# Side-chain swaps in a nanobody designed against a Mesotoga S23 ribosomal protein

The target was a protein from Mesotoga annotated as an S23 ribosomal protein, or possibly one domain of it. The site was a mostly helical surface with a short loop, where charged side chains lay beside a hydrophobic patch.

Target sequence: MSFGFKNLEVWKVSKSFAKDVYELTSSFTSDEKFGLVAQLRRAAISVMSNIAEGAGRKHKKEFDHFLYLARGSLNEALAQLEISFEFGYLNRDQLDLIEKKAESINRMLWKLSKSLEKSEDR

Starting nanobody (VHH, 118 residues): QGQLVESGGGLVQPGGSLRLSCADAGDTFSGSVLAWYRQAPGKERELVARILTPSLISYADFVKGRFTISRDNAKSTLYLQMNSLKPEDTAMYYCARSPPGERDVIYWGQGTRVTVSA

Co-folded model of the target and the binder:
């Protein structure tokens, strides 16, 4: 059901991740407002959005597909965070902190996806 | 500008607790990543914990839930609550500040000594 996604720990952490990305990118230079900032924020929001959409689907295969899409969005956000560091918009400590949270989300997505596969085997 | 001044170190028995504080007079405290590092004699300085916000905290693996990092931006103070201390925690503990937008800049305190012995 549509409210069920709010109980998923991975969704809660992905929401927190999106908020952190907004906070981190608020200090980027204004010439990136419509470029890197917009893209990174969109990717971060897509992580939590894909989890929520998948949780509303009737079939576990559909849910798993959206978890895979969420992982794709997470990878996109990570790549954009890396280039933000290379451009000097983030320092190493900021990057290390946000990457550790992203890694936690990735592990949760994997565990949830694996749990859906076991259910399908039945 | 501003200097990082650590306090709260001392001698404690195994299993004991200490609370380290780091005061910062600088004006970039709120936006900076703050950290505790430690250095035992003859060893390299190693990260203990980092904090930007209550939702963005990282601990070294050896901490295993024994230490808690926190910050009070209104008082420009960083804390490390150290519980269940072990002899291997004996080290000089340093406060560090990493300002936003400064890729490789870290400001260090002078350190406070923690000794854990029977």
């Amino acid at each position: 059901m549509s409210f069920g996604f709010k109980n998923l720990e991975v969704w809660k952490v992905s929401k927190s991740f999106a908020k952190d990305v907004y906070e981190l990118t608020s200090s980027f230079t204004s010439d990136e407002k419509f470029g890197l900032v917009a893209q990174l924020r969109r990717a971060a929001i897509s992580v939590m959005s894909n989890i929520a959409e998948g949780a509303g689907r009737k079939h576990k295969k559909e849910f798993d597909h959206f978890l895979y899409l969420a992982r794709g969005s997470l990878n996109e956000a990570l790549a954009q965070l890396e280039i933000s560091f290379e451009f000097g918009y983030l320092n190493r400590d900021q990057l290390d902190l946000i990457e550790k949270k992203a890694e936690s989300i990735n592990r949760m997505l994997w565990k949830l996806s694996k749990s859906l596969e076991k259910s399908e085997d039945r | 500008q501003g200097q990082l001044v650590e306090s709260g170190g001392g001698l404690v028995q195994p299993g004991g607790s200490l609370r380290l504080s780091c005061a910062d007079a600088g004006d970039t405290f709120s936006g900076s990543v703050l950290a505790w590092y430690r250095q035992a004699p003859g060893k390299e300085r190693e990260l203990v914990a980092r904090i930007l916000t209550p939702s963005l905290i990282s601990y070294a693996d050896f901490v295993k839930g024994r230490f808690t990092i926190s910050r009070d931006n209104a008082k420009s103070t960083l804390y490390l609550q150290m519980n269940s201390l072990k002899p291997e925690d004996t080290a000089m503990y340093y406060c560090a500040r990493s300002p936003p937008g400064e890729r490789d800049v870290i400001y260090w305190g002078q350190g406070t000594r923690v000794t854990v012995s029977a």

All structures were computed rather than measured, so every effect on binding should be read as a prediction. Residues are numbered sequentially along each chain, not by an antibody scheme.

In the starting model, the binder's CDR2 met target D20 and the helical stretch from D93 to K101. CDR1 rested on the same stretch, and CDR3 reached target F85, N91 and D93. At each step, a script made swaps in the best design so far, here called the parent sequence.

## Step 1: L56W

The CDR2 swap L56W was predicted to impair binding severely and was discarded. L56 had nestled against target L97, I98, D20 and K101, whereas the tryptophan variant could not be placed reliably. The indole ring was probably too large for this partly hydrophobic recess.

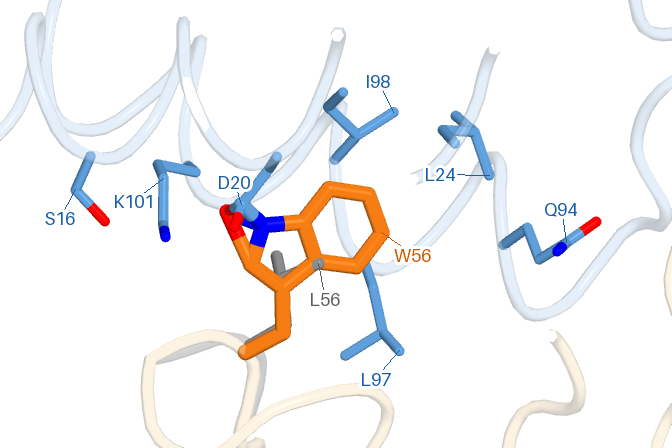
L56W is shown with the old side chain in gray, the new one in orange, and target residues including D20, L97, I98 and K101 in blue. Dashes in these pictures mark polar contacts in a single prediction; the text follows the consensus of the predictions, so the two can differ.

## Step 2: L52F and S58D

With L52F and S58D in CDR2, predicted affinity rose, and this variant became the parent sequence. L52 had only grazed target L24 and L97, while the larger F52 packed against E23 and L24. D58 replaced the serine's hydrogen bond to target K100 with packing and a salt bridge. Binder T53 also came to rest on target E23, and binder R50 stopped packing on D93. Either swap, or both, could have supplied the gain.

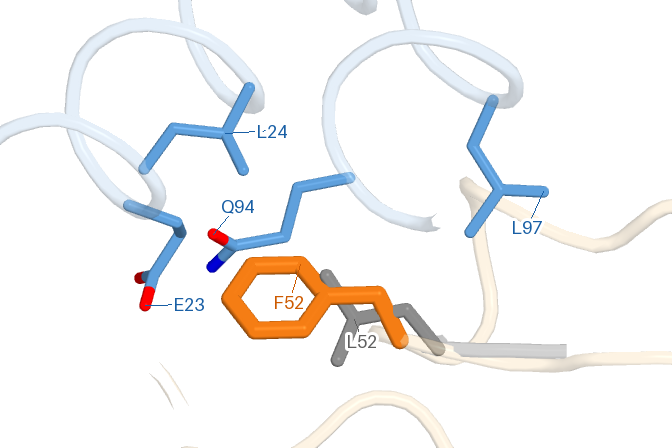
L52F is shown with target E23, L24, Q94 and L97.

## Step 3: D58I and D104S

The variant carrying D58I in CDR2 and D104S in CDR3 was predicted to bind far worse and was dropped. D58 had paired with target K100, and D104 had lightly touched R92. The variant had no dependable bound model. Each swap removed an acid near a basic target residue, a plausible cost that could not be divided between them.

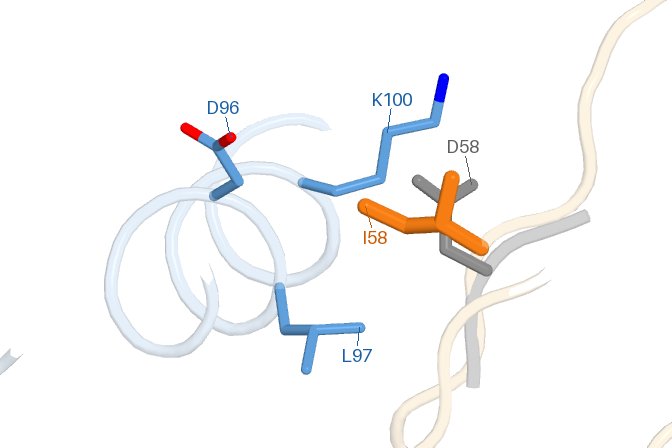
D58I is shown with target D96, L97 and K100.

## Step 4: V33Q and D58W

Combining V33Q in CDR1 with D58W was predicted to be very harmful, so the parent sequence stood. V33 had sat against target D93, Q94 and L97, and D58 against K100, but no convincing complex emerged after the swaps. A longer, polar glutamine may have fitted the valine's space poorly, and tryptophan could not preserve the salt bridge.

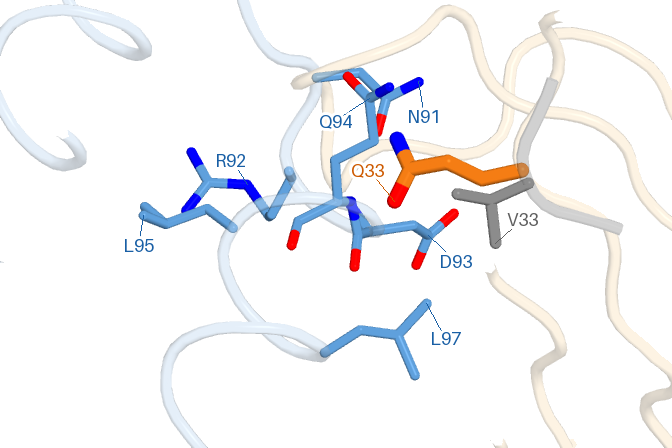
V33Q, laid onto the parent's pose, is shown with target residues including D93, Q94 and L97.

## Step 5: P99N and V105T

The CDR3 swaps P99N and V105T were predicted to improve binding, and both were carried forward. N99 kept the backbone hydrogen bond that proline had made to target N91, and position 105 had no lasting target contact before or after. The contacts did not explain the gain.

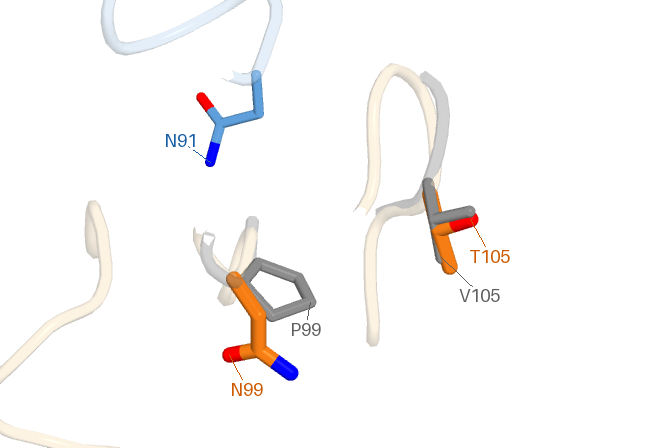
P99N and V105T are shown with target N91.

## Step 6: P100Q and G101T

P100Q and G101T in CDR3 left predicted affinity about level and were not retained. P100 had only brushed the target. Q100 hydrogen-bonded to target S27 and Q94 and to the backbones of L24 and Y89, and it packed against Q94. T101 lost the glycine's faint contact with target G88 and Y89. The new bonds may have done little more than replace bonds to water.

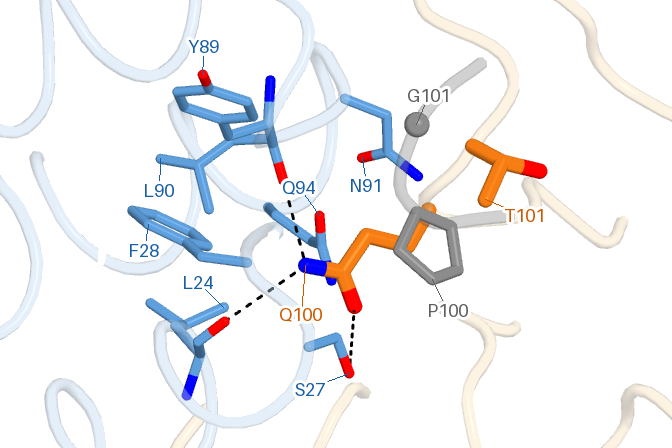
P100Q and G101T are shown with target residues including L24, S27, Y89 and Q94.

## Step 7: G101R

G101R was predicted to be harmless but no help, and the parent sequence was kept. The arginine found no steady partner. Binder P100 gained packing on target L90, N91 and Q94, while binder S98 and N99 lost their backbone bonds to N91 and binder R103 left F85. CDR3 appeared to have traded contacts of similar worth.

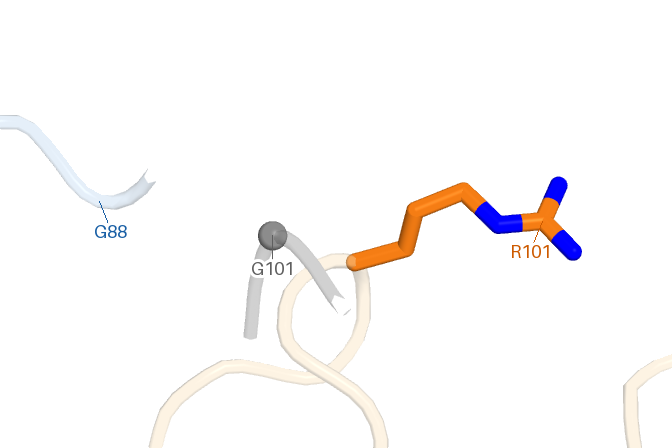
G101R is shown with target G88.

## Step 8: R50Y and S55N

After R50Y and S55N in CDR2, the modelled interface deteriorated sharply, and neither swap was kept. R50 had formed salt bridges with target D93 and D96. Y50 hydrogen-bonded to D96 and still packed on L97, but could not pair charges. N55 kept the backbone bond to target K101 but lost the serine's bond to D20, and binder D58 stopped packing on K100. These losses apparently outweighed any relief from removing a positive charge near K100.

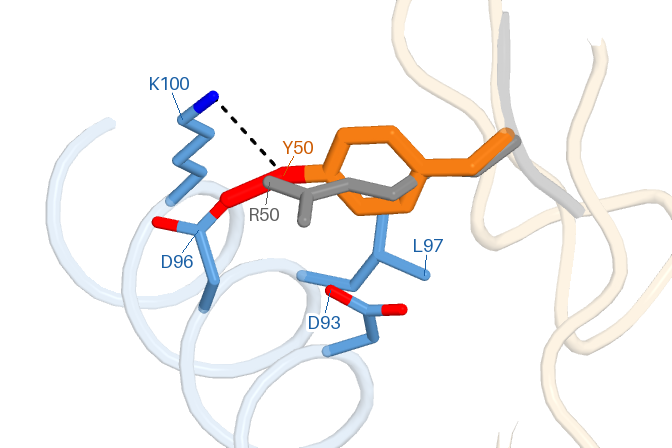
R50Y is shown with target D93, D96, L97 and K100.

## Step 9: S55L and N99M

With S55L and N99M, predicted affinity fell steeply, and the variant was set aside. The two positions kept their backbone bonds to target K101 and N91, respectively. However, leucine had no hydroxyl to offer target D20, and binder S98 lost its backbone bond to N91. Either loss may have contributed.

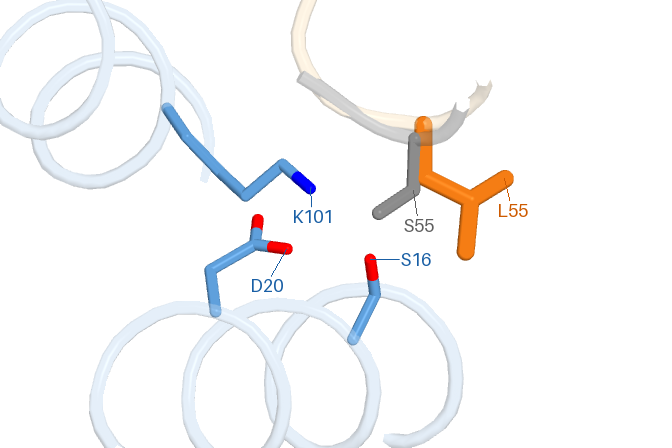
S55L is shown with target S16, D20 and K101.

## Step 10: F52I

The F52I variant was predicted to bind worse and was rejected. The phenyl ring had lain against target E23 and L24, whereas isoleucine contacted Q94 and L97. Packing was lost between binder V33 and target L97 and between binder R50 and target D96, although binder P100 gained contact with Q94. The shorter, branched side chain seemed to miss the E23–L24 surface and disturb its neighbours.

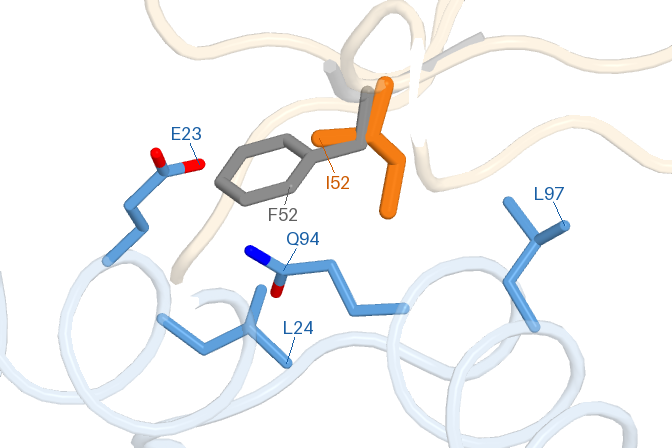
F52I is shown with target E23, L24, Q94 and L97.

## Step 11: S98Y

S98Y in CDR3 was predicted to be strongly harmful and was not adopted. S98 had hydrogen-bonded to target D93 and, through its backbone, to N91. The variant gave no trustworthy binding arrangement, perhaps because the long phenol side chain did not fit so close to the target.

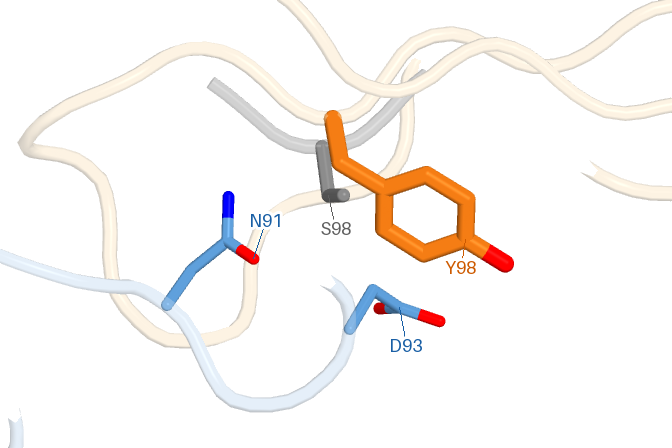
S98Y is shown with target N91 and D93.

## Step 12: S55D and S98F

Together, S55D and S98F were predicted to impair binding greatly, leaving the parent sequence in place. The serines had hydrogen-bonded to target D20 and D93, respectively, and the variant's contacts could not be modelled with confidence. D55 would have put a negative charge beside D20, while F98 may have shared the tyrosine's presumed problem of bulk.

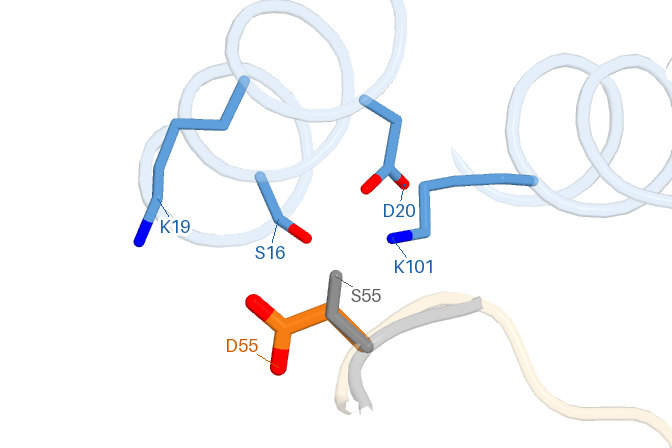
S55D is shown with target S16, K19, D20 and K101.

## Step 13: R50Y and S55Y

The pair R50Y and S55Y was predicted to bind much worse and was discarded. No reliable complex was obtained. As in step 8, the charge facing target D93 and D96 was removed, and this time a large ring replaced the serine beside D20. Lost charge pairing and crowding were both possible causes.

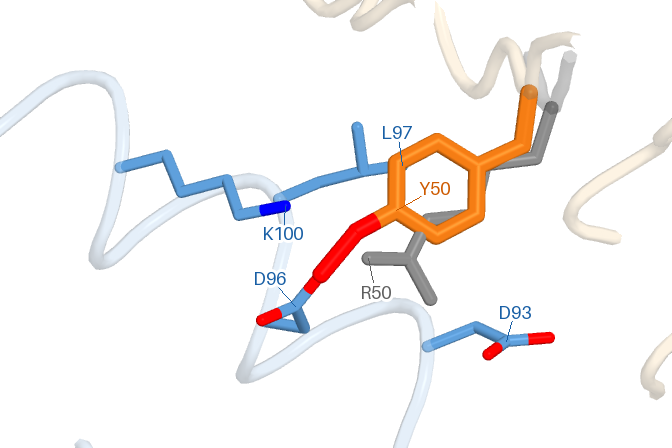
R50Y is shown with target D93, D96, L97 and K100.

## Step 14: D58H and G101Y

D58H with G101Y was predicted to be roughly neutral and was not carried forward. H58 still packed on target K100 but lacked the salt bridge. Y101 reached further than glycine, packing on target S27 and Y89 and hydrogen-bonding to the backbones of S27 and T29. Binder R50 shifted its packing from D96 to D93, where binder S98 also gained contact. Either the tyrosine offset a loss, or the K100 salt bridge mattered little.

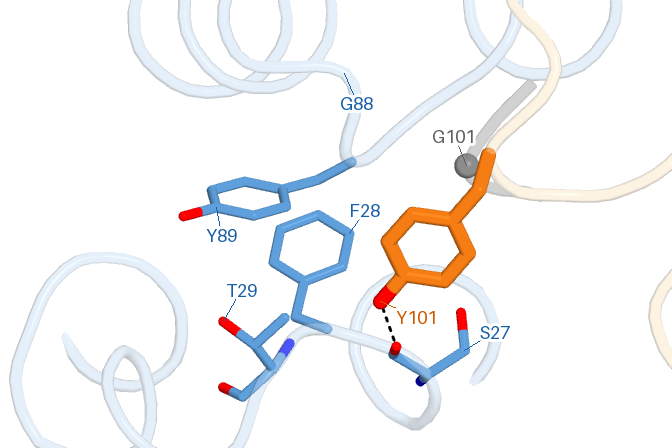
G101Y is shown with target residues including S27, T29 and Y89.

## Step 15: G101A

With G101A, predicted binding was essentially unchanged, and the parent sequence remained. Alanine made no persistent contact. Binder P100 gained packing on target Y89 and L90, and binder S55 gained a hydrogen bond to K101. As in step 7, CDR3 lost its backbone bonds to target N91 and its packing on F85, again suggesting an even trade.

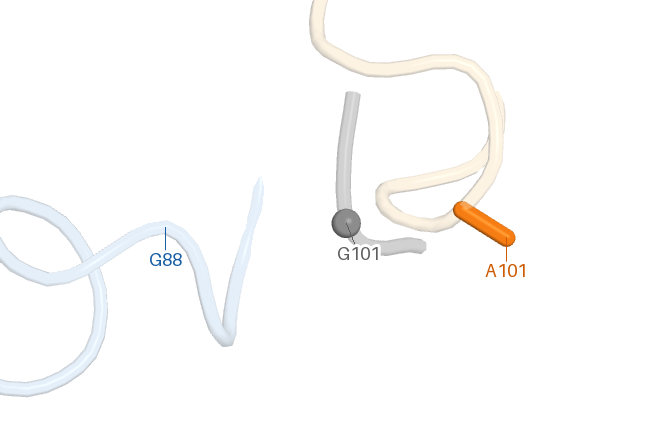
G101A is shown with target G88.

## Step 16: R50W

R50W alone caused a large fall in predicted affinity and was dropped. Arginine had bridged target D93 and D96 and packed on D96 and L97, but the tryptophan variant found no well-supported position. Together with the R50Y variants, this suggested that a neutral aromatic ring was a poor substitute for a flexible cation at this acidic patch.

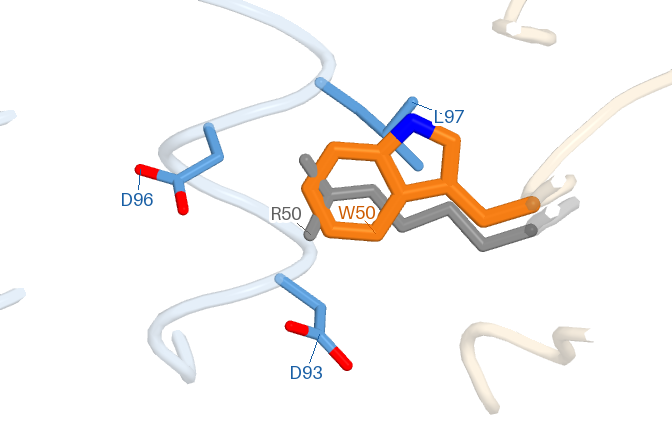
R50W is shown with target D93, D96 and L97.

## Step 17: T53N

With T53N in CDR2, the modelled interface improved, giving a new parent sequence. T53 had been only marginally in contact with target D20 and E23, whereas N53 hydrogen-bonded to both. The amide extends further than the threonine hydroxyl, which probably brought a donor within reach of the carboxylates.

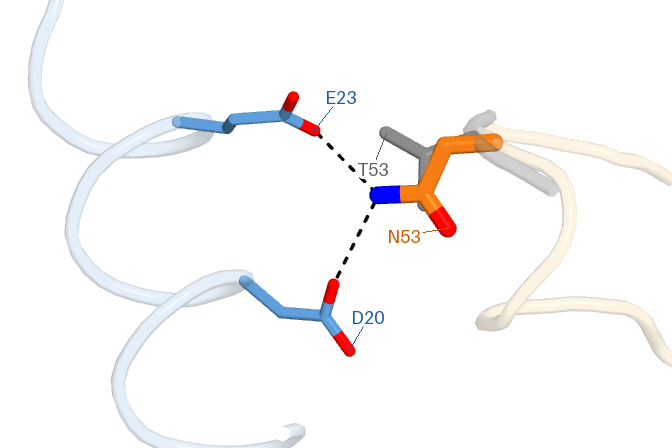
T53N is shown with target D20 and E23.

## Step 18: S55G

S55G was predicted to impair binding and was not kept. In the new parent sequence, S55 hydrogen-bonded to target S16, D20 and K101. Glycine retained only the backbone bond to K101. Because this lone swap added no bulk, it pointed to a contribution from the hydroxyl itself.

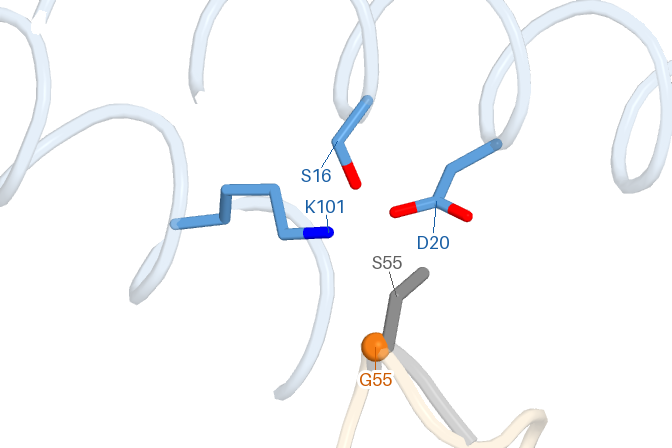
S55G is shown with target S16, D20 and K101.

## Step 19: S55T and S98H

S55T and S98H were predicted to be harmless, with no gain to displace the parent sequence. T55 preserved the serine's bonds to target S16, D20 and K101. H98 kept the bonds to target N91 and D93 and packed on N91 instead of D93. Binder R103 lost its backbone bond to target R92, and binder D104 lost its salt bridge to the same residue. The conserved hydrogen bonding at 55 and 98 probably explained the tolerance.

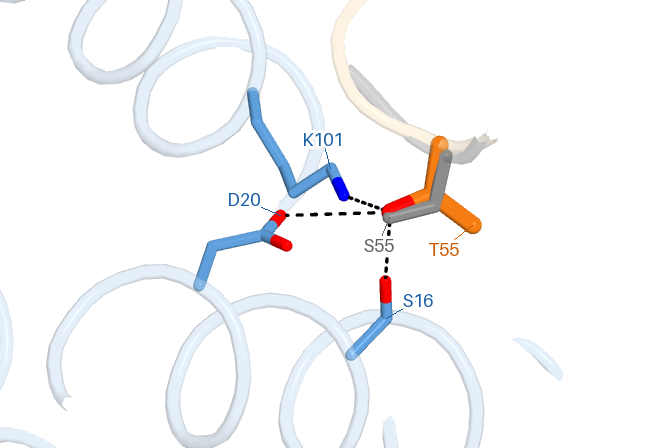
S55T is shown with target S16, D20 and K101.

## The final design

The best design came from step 17 and carried L52F, T53N, S58D, P99N and V105T. It was predicted to bind far better than the starting nanobody, and its interface was modelled with moderate confidence.

Final sequence: QGQLVESGGGLVQPGGSLRLSCADAGDTFSGSVLAWYRQAPGKERELVARIFNPSLIDYADFVKGRFTISRDNAKSTLYLQMNSLKPEDTAMYYCARSNPGERDTIYWGQGTRVTVSA

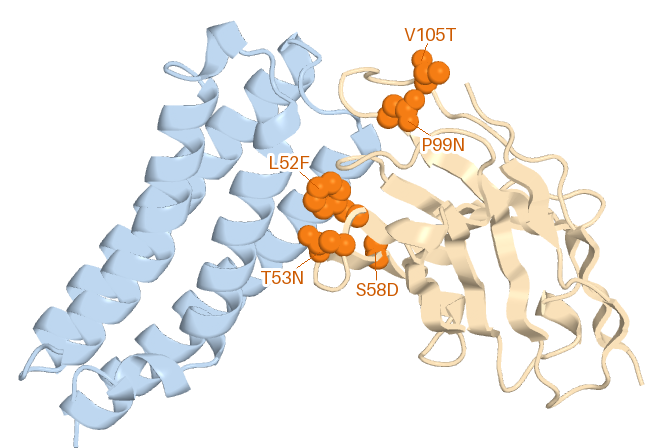
The final complex is shown with the target in pale blue, the binder in pale orange, and side chains that differ from the start as orange spheres.

## What this target wants from a binder

The predictions favored an interface centred on CDR2, with well-sized hydrophobic side chains: binder L56 against target L97 and I98, an aromatic F52 against E23 and L24, and V33 from CDR1 against D93, Q94 and L97. Around these, they favored arginine at 50 for target D93 and D96, an amide at 53 for D20 and E23, and a small hydroxyl side chain at 55 for S16, D20 and K101. Aspartate at 58 complemented target K100, although its effect was never isolated and histidine was tolerated alongside G101Y.

In CDR3, the models favored a residue at 98 that could hydrogen-bond to target D93, as serine and histidine did. Binder R103 and D104 added salt bridges to target E86 and R92 in the final model. Positions 100 and 101 accepted changes, but extra contacts there brought no net predicted gain.

The predictions argued most directly against tryptophan at 50 or 56, tyrosine at 98, isoleucine at 52 and loss of the hydroxyl at 55. Glutamine at 33, isoleucine or tryptophan at 58, and phenylalanine at 98 also appeared unfavorable, but only on the evidence of paired swaps.